Nanobody substitutions against an HPt domain-containing protein

The target, from unclassified Lachnospiraceae and possibly one domain of a larger protein, has the sequence: MDADQKKMLEEKGFDVDGTMKRFLNNETLYLKCLRKFLDDSSFDKLKAAYQSGNCKEAFEGAHTMKGFVSNLGINEIYHLLIPMVEKLRVQDLNLDAEMNQLETLYRETYKVIEEL

The starting nanobody has the sequence: QVQLQESGGGSVQAGGSLKLSCAASGRTFSLKRMGWFRQAPGQDREFVATIRLFDKTYYADSVKGRFTISRDNAKNTGYLQMNSLKPEDTAVYYCAASLIASRGDGDGFDYWGQGTQVTVSS

Backbone model:
């Protein structure tokens, strides 16, 4: 990862330095794992389940996504997902605003990672 | 597994329009890419258009400005709007899809439809 790539990720709220410690400073492995974000289906599962009112499946999607973005240091998405997961845990489907915010962040993050 | 079914093919005079549809079924909520290819008799299969998540699109030069690829993720359906059709566009058109976005450009597609005939007469 060059300095321009690192700066771009940090400007989007990624915790690059903290995450690199978890990856034992293996930049090649970290970048490879970041690209796997592009193949993740947990957001699609969450969105489809939320739109159909399936709280159990929406919870599973949100919980999976939260773990995945935490491991990658994608902290803006992680922090939004924390309260969303807790609402879904108690079957509160009043999440339209949070889902809109999440989709915006997901789209922006996807585009950043796709260009690495 | 993902299954793809094309529809909307047919015959049209040069200058006309057709809209192709590709209905996806099975494990569809993770479709990362959809695409259209075509094959005229005696020719190799030719790339036409592809669409990635968030409507990032690419077109072959031969169709750019005339064809528009789109998708409706809620319906798991892709579309190819074909305007200003020419006899050279006559081919069997194939829908393609992939669940994988992390590999680089030029990746193949994992799932293919059976094709729909488009015939453009002079």
């Amino acid at each position: 990862m060059d300095a321009d790539q690192k700066k771009m990720l940090e400007e989007k709220g990624f915790d690059v330095d903290g995450t690199m410690k978890r990856f034992l400073n293996n930049e090649t492995l970290y970048l490879k794992c970041l690209r796997k974000f592009l193949d993740d289906s947990s957001f699609d599962k969450l969105k489809a389940a939320y739109q159909s009112g399936n709280c159990k499946e929406a919870f599973e999607g949100a919980h999976t996504m939260k773990g995945f973005v935490s491991n990658l240091g994608i902290n803006e998405i992680y922090h939004l997902l924390i309260p969303m997961v807790e609402k879904l845990r108690v079957q509160d489907l009043n999440l339209d605003a949070e889902m809109n915010q999440l989709e915006t962040l997901y789209r922006e993050t996807y585009k950043v990672i796709e260009e690495l | 597994q993902v299954q793809l079914q094309e529809s909307g093919g047919g015959s049209v005079q040069a200058g006309g329009s057709l809209k192709l549809s590709c209905a996806a079924s099975g494990r569809t909520f993770s479709l990362k890419r959809m695409g259209w290819f075509r094959q005229a008799p005696g020719q190799d299969r030719e790339f036409v258009a592809t669409i990635r998540l968030f409507d990032k699109t690419y077109y072959a030069d031969s169709v750019k400005g005339r064809f528009t690829i789109s998708r409706d993720n809620a319906k798991n359906t892709g579309y190819l709007q074909m305007n200003s059709l020419k006899p050279e566009d006559t081919a069997v058109y194939y829908c393609a899809a992939s669940l994988i976005a992390s590999r680089g450009d030029g990746d193949g597609f994992d799932y293919w439809g059976q094709g729909t005939q488009v015939t453009v007469s002079s």

The site comprises two mostly helical stretches of the target. One holds Leu38, Asp39, the loop residue Asp40, Ser41 and Asp44, and faces the binder's CDR1 and CDR3. The other holds Tyr106, Arg107, Tyr110, Lys111, Glu114 and Glu115, and mainly faces CDR2. Numbering is sequential along each chain and follows no antibody scheme. All structures and binding effects are computed, and none is measured. Each variant is made from the running best, initially the starting nanobody, and its substitutions are carried forward only if it improves on that design.

The first variant combines F54R and S102D. Binder Phe54 in CDR2 packs on target Tyr106, Arg107 and Tyr110, while binder Ser102 in CDR3 hydrogen-bonds to target Arg35 and Asp39. The variant is predicted to be a far worse binder than the running best. It has no reliable pose. Each substitution would bring like charges together, by target Arg107 and Asp39 respectively, so either could be responsible.

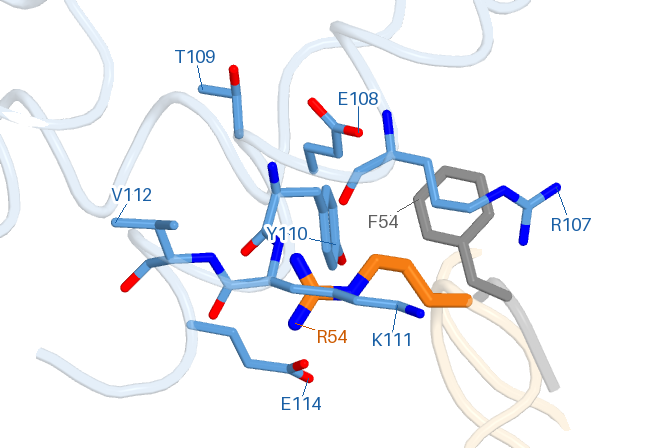
F54R overlaid on the earlier pose near target Arg107, Tyr110 and Lys111, with the old side chain gray, the new one orange and target residues blue. The close-ups each come from a single predicted structure, whose polar contacts are dashed; the text counts only contacts that most of the models share.

F29Y and K32R both alter CDR1. Binder Phe29 packs on target Asp44 and Lys45, and binder Lys32 touches target Asp39, bonds to the Asp40 backbone and forms a salt bridge with Asp44. Together the substitutions shift predicted binding very favorably, and both are kept. Tyr29 has the same partners as before. Arg32 gives up Asp39 but adds hydrogen bonds to target Tyr106 and the Leu38 backbone. Its guanidinium group may help by linking both stretches, although neither substitution is isolated.

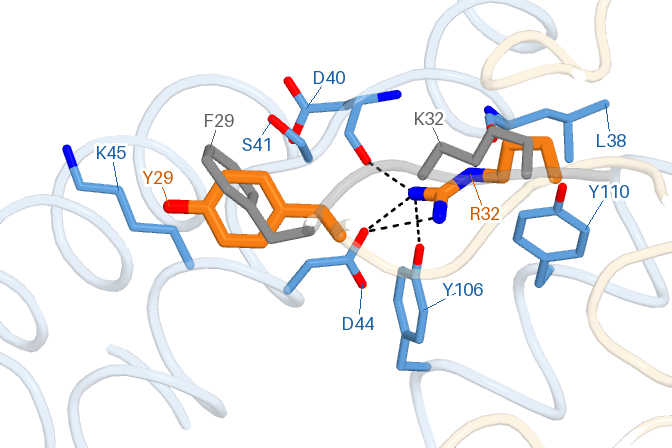
K32R and F29Y with target Leu38, Asp40, Asp44, Lys45 and Tyr106.

L53K and F54I replace neighboring CDR2 residues that both rest on target Tyr110. Once they are made, the modelled interaction is severely undermined. No dependable pose emerges, perhaps because adding a charge and removing a ring spoil the hydrophobic packing.

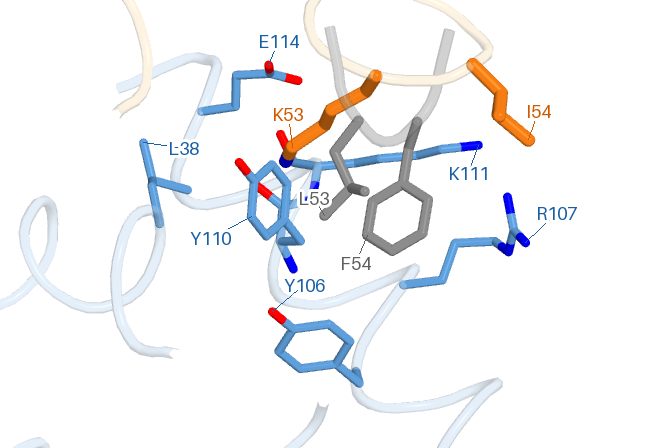
F54I and L53K overlaid on the earlier pose near target Tyr106, Arg107 and Tyr110.

S30R and I100M change binder Ser30, which grazes target Asp44, and binder Ile100, which packs on target Asp39. The pair appears highly unfavorable to predicted binding. Arg30 finds no lasting partner, and Met100 still touches Asp39. Binder Tyr29 loses target Lys45 and binder Arg32 loses target Tyr106, suggesting that CDR1 sits less well.

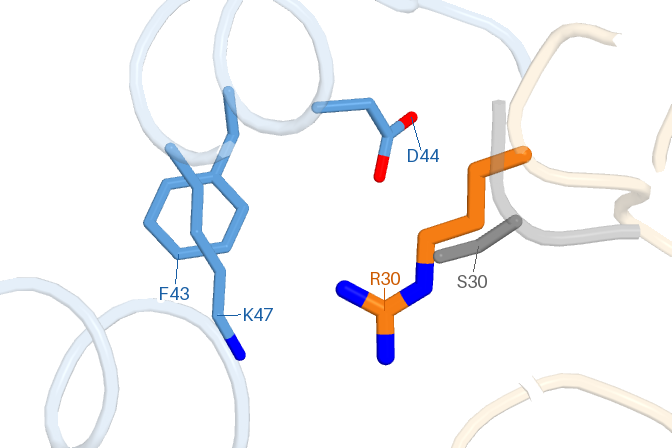
S30R with target Phe43, Asp44 and Lys47.

Y29G removes the binder ring that lies on target Asp44 and Lys45. This variant is predicted to bind far worse than the running best. Its pose is uncertain. Glycine offers no side chain for packing and probably loosens the loop.

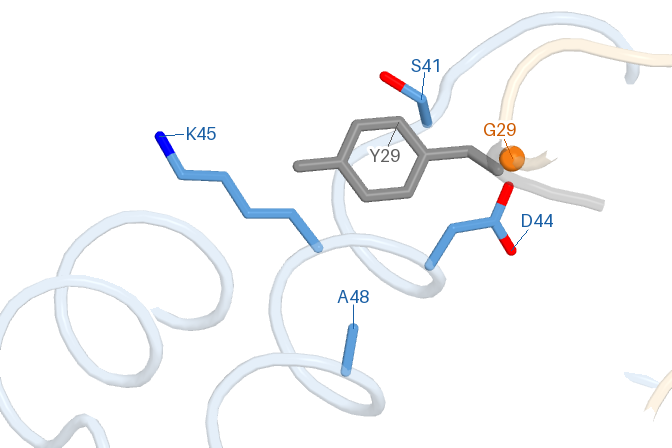
Y29G overlaid on the earlier pose near target Ser41, Asp44 and Lys45.

Y29F and I100T remove the hydroxyl from that same ring and put a smaller, polar residue against target Asp39. In the running best, they shift computed binding unfavorably. Binder Phe29 keeps target Asp44 but loses Lys45, while Thr100 retains Asp39. The lost packing may contribute, but the two effects cannot be separated.

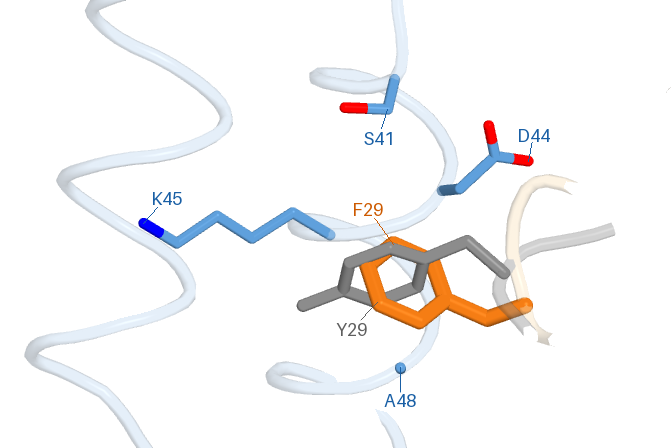
Y29F with target Ser41, Asp44 and Lys45.

R32Y and S102H replace binder Arg32, bonded to target Leu38, Asp40, Asp44 and Tyr106, and binder Ser102, bonded to target Asp39. With both made, the predicted interaction is greatly weakened. The model cannot place the nanobody with confidence. Tyrosine cannot form the salt bridge, and histidine may crowd Asp39.

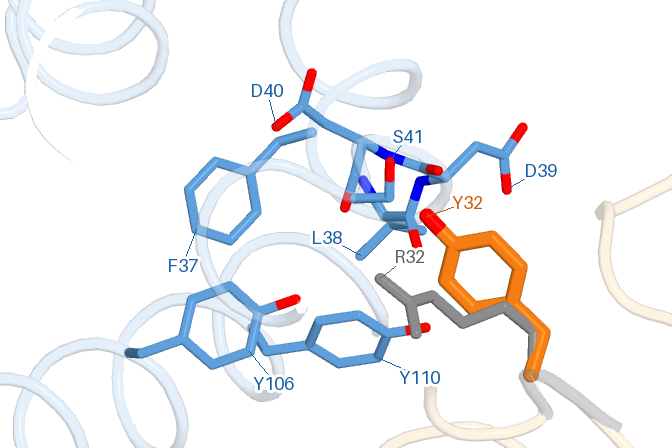
R32Y overlaid on the earlier pose near target Leu38, Asp40 and Tyr106.

R52S shortens a CDR2 arginine that forms a salt bridge with target Glu114 but also lies near target Arg35. The substitution appears favorable to predicted binding and is kept. Ser52 hydrogen-bonds to Glu114, the binder's Ser30 gains a backbone hydrogen bond to target Asp44, and its Lys56 gains packing on target Glu115. Relief of charge repulsion and a closer fit plausibly outweigh the lost salt bridge.

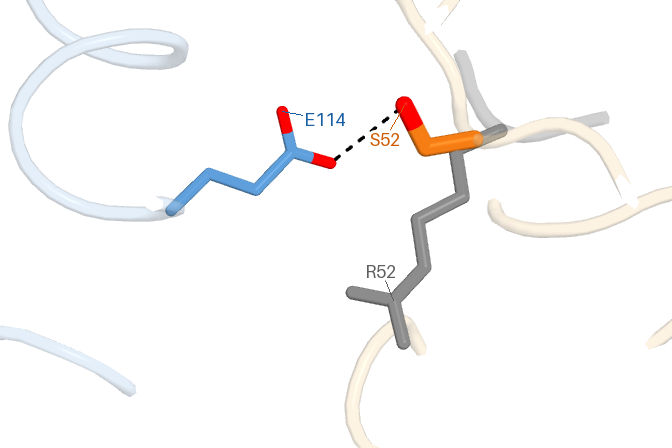
R52S with target Glu114.

F54Y and A101P alter binder Phe54, now packed on target Tyr106, Arg107, Tyr110 and Lys111, and binder Ala101, which touches target Leu38 and bonds through its backbone to Asp39. The variant is expected to be a far poorer binder than the running best. No trustworthy pose results. Proline lacks a backbone NH and could disrupt the bond to Asp39, though the added hydroxyl might also interfere.

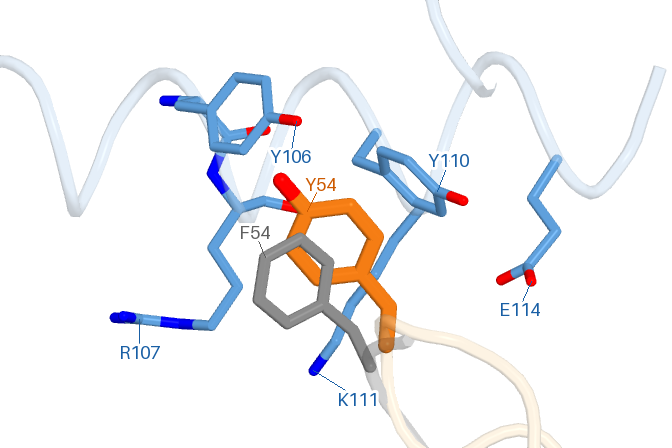
F54Y overlaid on the earlier pose near target Tyr106, Arg107, Tyr110 and Lys111.

Y29P and I100T replace binder Tyr29, now lying on target Ser41, Asp44 and Lys45, and binder Ile100, on target Asp39. The pair shifts modelled binding favorably, and both are carried forward. Pro29 covers Ser41 and Asp44 without reaching Lys45, and Thr100 stays on Asp39. The contacts do not explain the gain. Proline may stiffen CDR1 while preserving some packing, but its effect is not isolated.

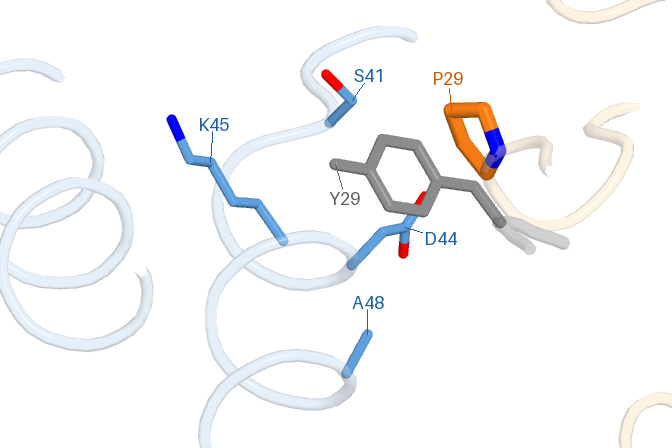
Y29P with target Ser41, Asp44 and Lys45.

R32Y alone removes the binder arginine bonded to target Leu38, Asp40, Asp44 and Tyr106. Once it is made, the computed interaction is severely undermined. The pose is again unreliable. This substitution is sufficient for the loss, probably because tyrosine supplies neither the charge nor the multiple hydrogen-bond donors.

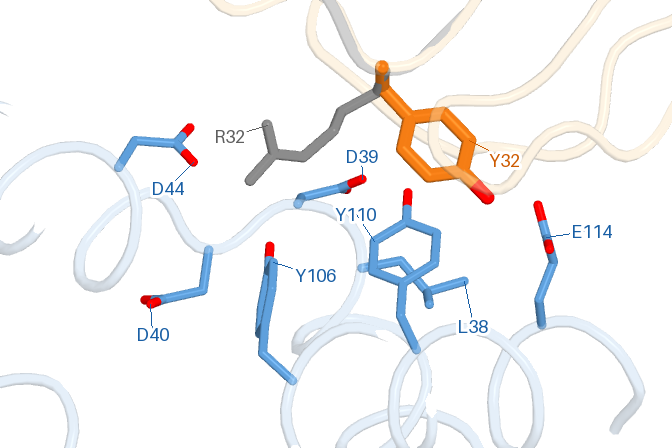
R32Y overlaid on the earlier pose near target Leu38, Asp40, Asp44 and Tyr106.

K56H replaces a CDR2 lysine that packs on target Glu114 and Glu115 and forms a salt bridge with the latter. It appears unfavorable to predicted binding. His56 only brushes Glu114, probably because it is shorter and largely uncharged.

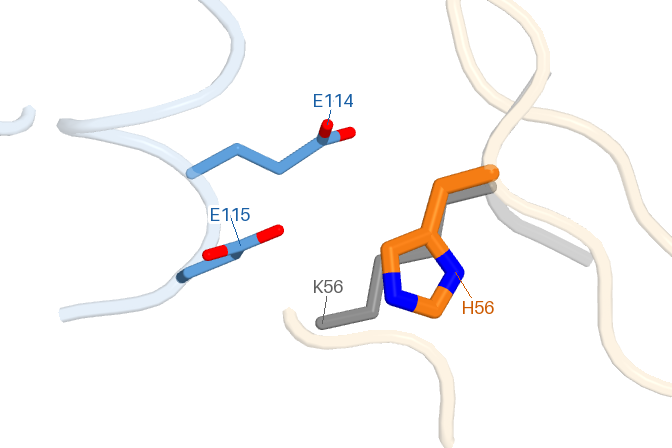
K56H with target Glu114 and Glu115.

K56G and T100I remove that lysine side chain from the two glutamates and restore isoleucine against target Asp39. The variant is predicted to bind far worse than the running best. Gly56 makes no persistent contact, whereas Ile100 still packs on Asp39. Loss of the lysine likely contributes, as K56H suggests, but the reversion may add to the cost.

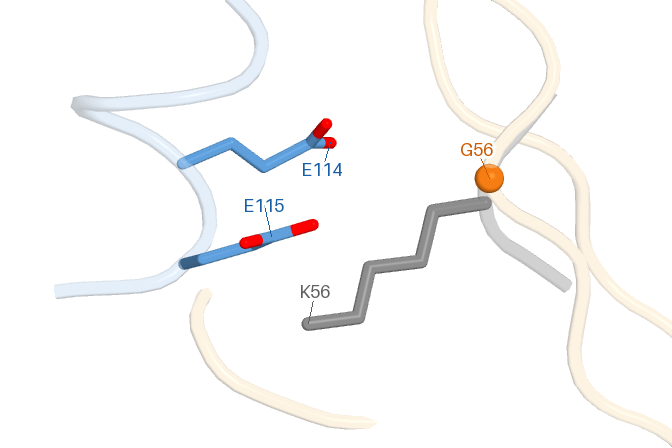
K56G with target Glu114 and Glu115.

F54Y alone adds a hydroxyl to the binder ring on target Tyr106, Arg107, Tyr110 and Lys111. It leaves predicted binding about where it was, and Phe54 is retained. Tyr54 keeps the same partners, so either ring seems to fit. This points to A101P as the likelier cause of the earlier paired loss.

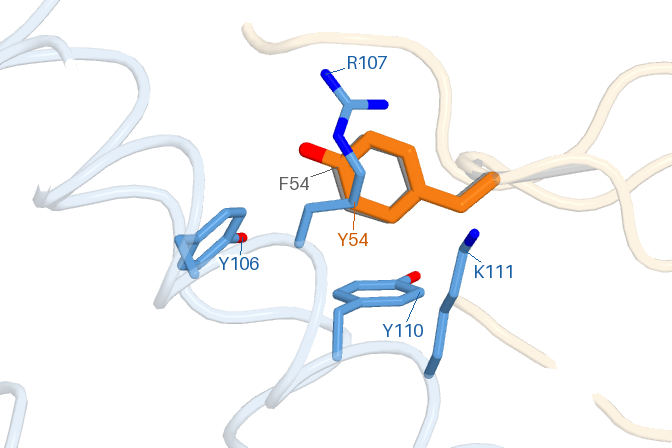
F54Y with target Tyr106, Arg107, Tyr110 and Lys111.

S52R and T100K put long cationic side chains in place of binder Ser52, bonded to target Glu114, and binder Thr100, on target Asp39. With both made, the modelled interaction is weakened. Arg52 regains its salt bridge, while Lys100 merely packs on Asp39. Binder Ser30 loses its bond to target Asp44, and binder Lys56 loses its packing on both glutamates. This reverses the gains seen with R52S, suggesting that arginine hinders a close fit.

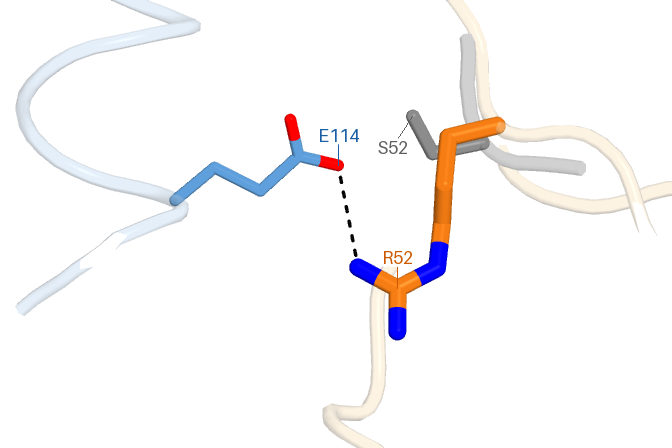
S52R with target Glu114.

L53A and D55R trim binder Leu53, which rests on target Tyr110, and reverse the charge of binder Asp55, which has no stable target contact. The combination appears highly unfavorable to predicted binding. No convincing pose is found. Reduced packing on Tyr110 is one possible cause, and a new positive charge near target Arg107 is another.

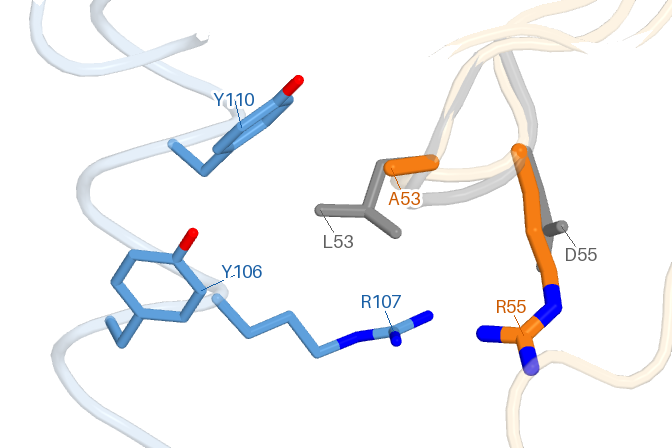
L53A and D55R overlaid on the earlier pose near target Tyr106, Arg107 and Tyr110.

S52L and K56H replace the binder residues that bond to target Glu114 and Glu115, respectively. The variant is expected to be a far worse binder than the running best. It lacks a well-defined pose. K56H alone costs less, so leucine probably adds to the loss by placing nonpolar bulk against a carboxylate.

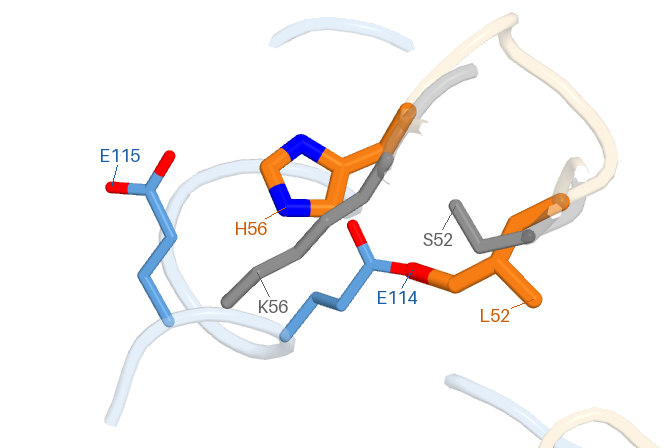
K56H and S52L overlaid on the earlier pose near target Glu114 and Glu115.

The best design overall carries F29P, K32R, R52S and I100T. It has a confidently modelled interface and is predicted to bind far better than the starting nanobody. Its sequence is: QVQLQESGGGSVQAGGSLKLSCAASGRTPSLRRMGWFRQAPGQDREFVATISLFDKTYYADSVKGRFTISRDNAKNTGYLQMNSLKPEDTAVYYCAASLTASRGDGDGFDYWGQGTQVTVSS

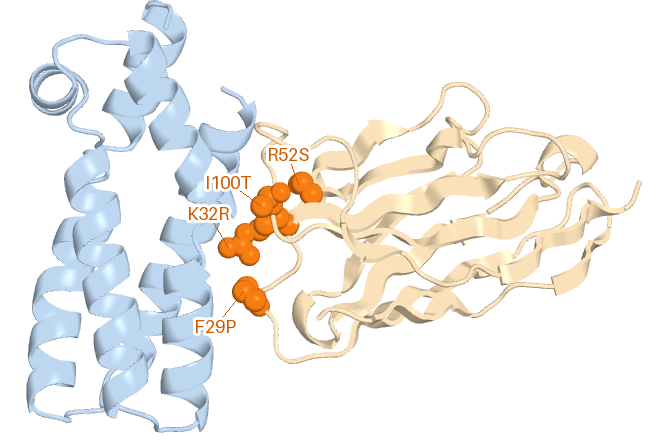
The final complex, with the target pale blue, the binder pale orange and side chains that differ from the start as orange spheres.

Against this target, the predictions favor a binder that covers a partly aromatic patch and bonds to the acidic residues on either side. In CDR1, they favor arginine at position 32 to link target Leu38, Asp40, Asp44 and Tyr106, and a residue at 29 that packs on Ser41 and Asp44, proline in the best design. In CDR2, they favor a small polar serine at 52 for Glu114, phenylalanine or tyrosine at 54 on the patch around Tyr110, and lysine at 56 for Glu115. Binder Leu53, Thr100 and Ala101 complete the contacts with target Tyr110, Asp39 and Leu38, although they are varied only in paired substitutions.

The predictions disfavor glycine at binder position 29, tyrosine at 32, bulky residues at 52 and histidine at 56. Less directly, they disfavor proline at 101 and charged or smaller residues at 53 and 54. Positive charge near the target's acids is not enough in itself, and seems to help only where the side chain fits without displacing neighboring contacts.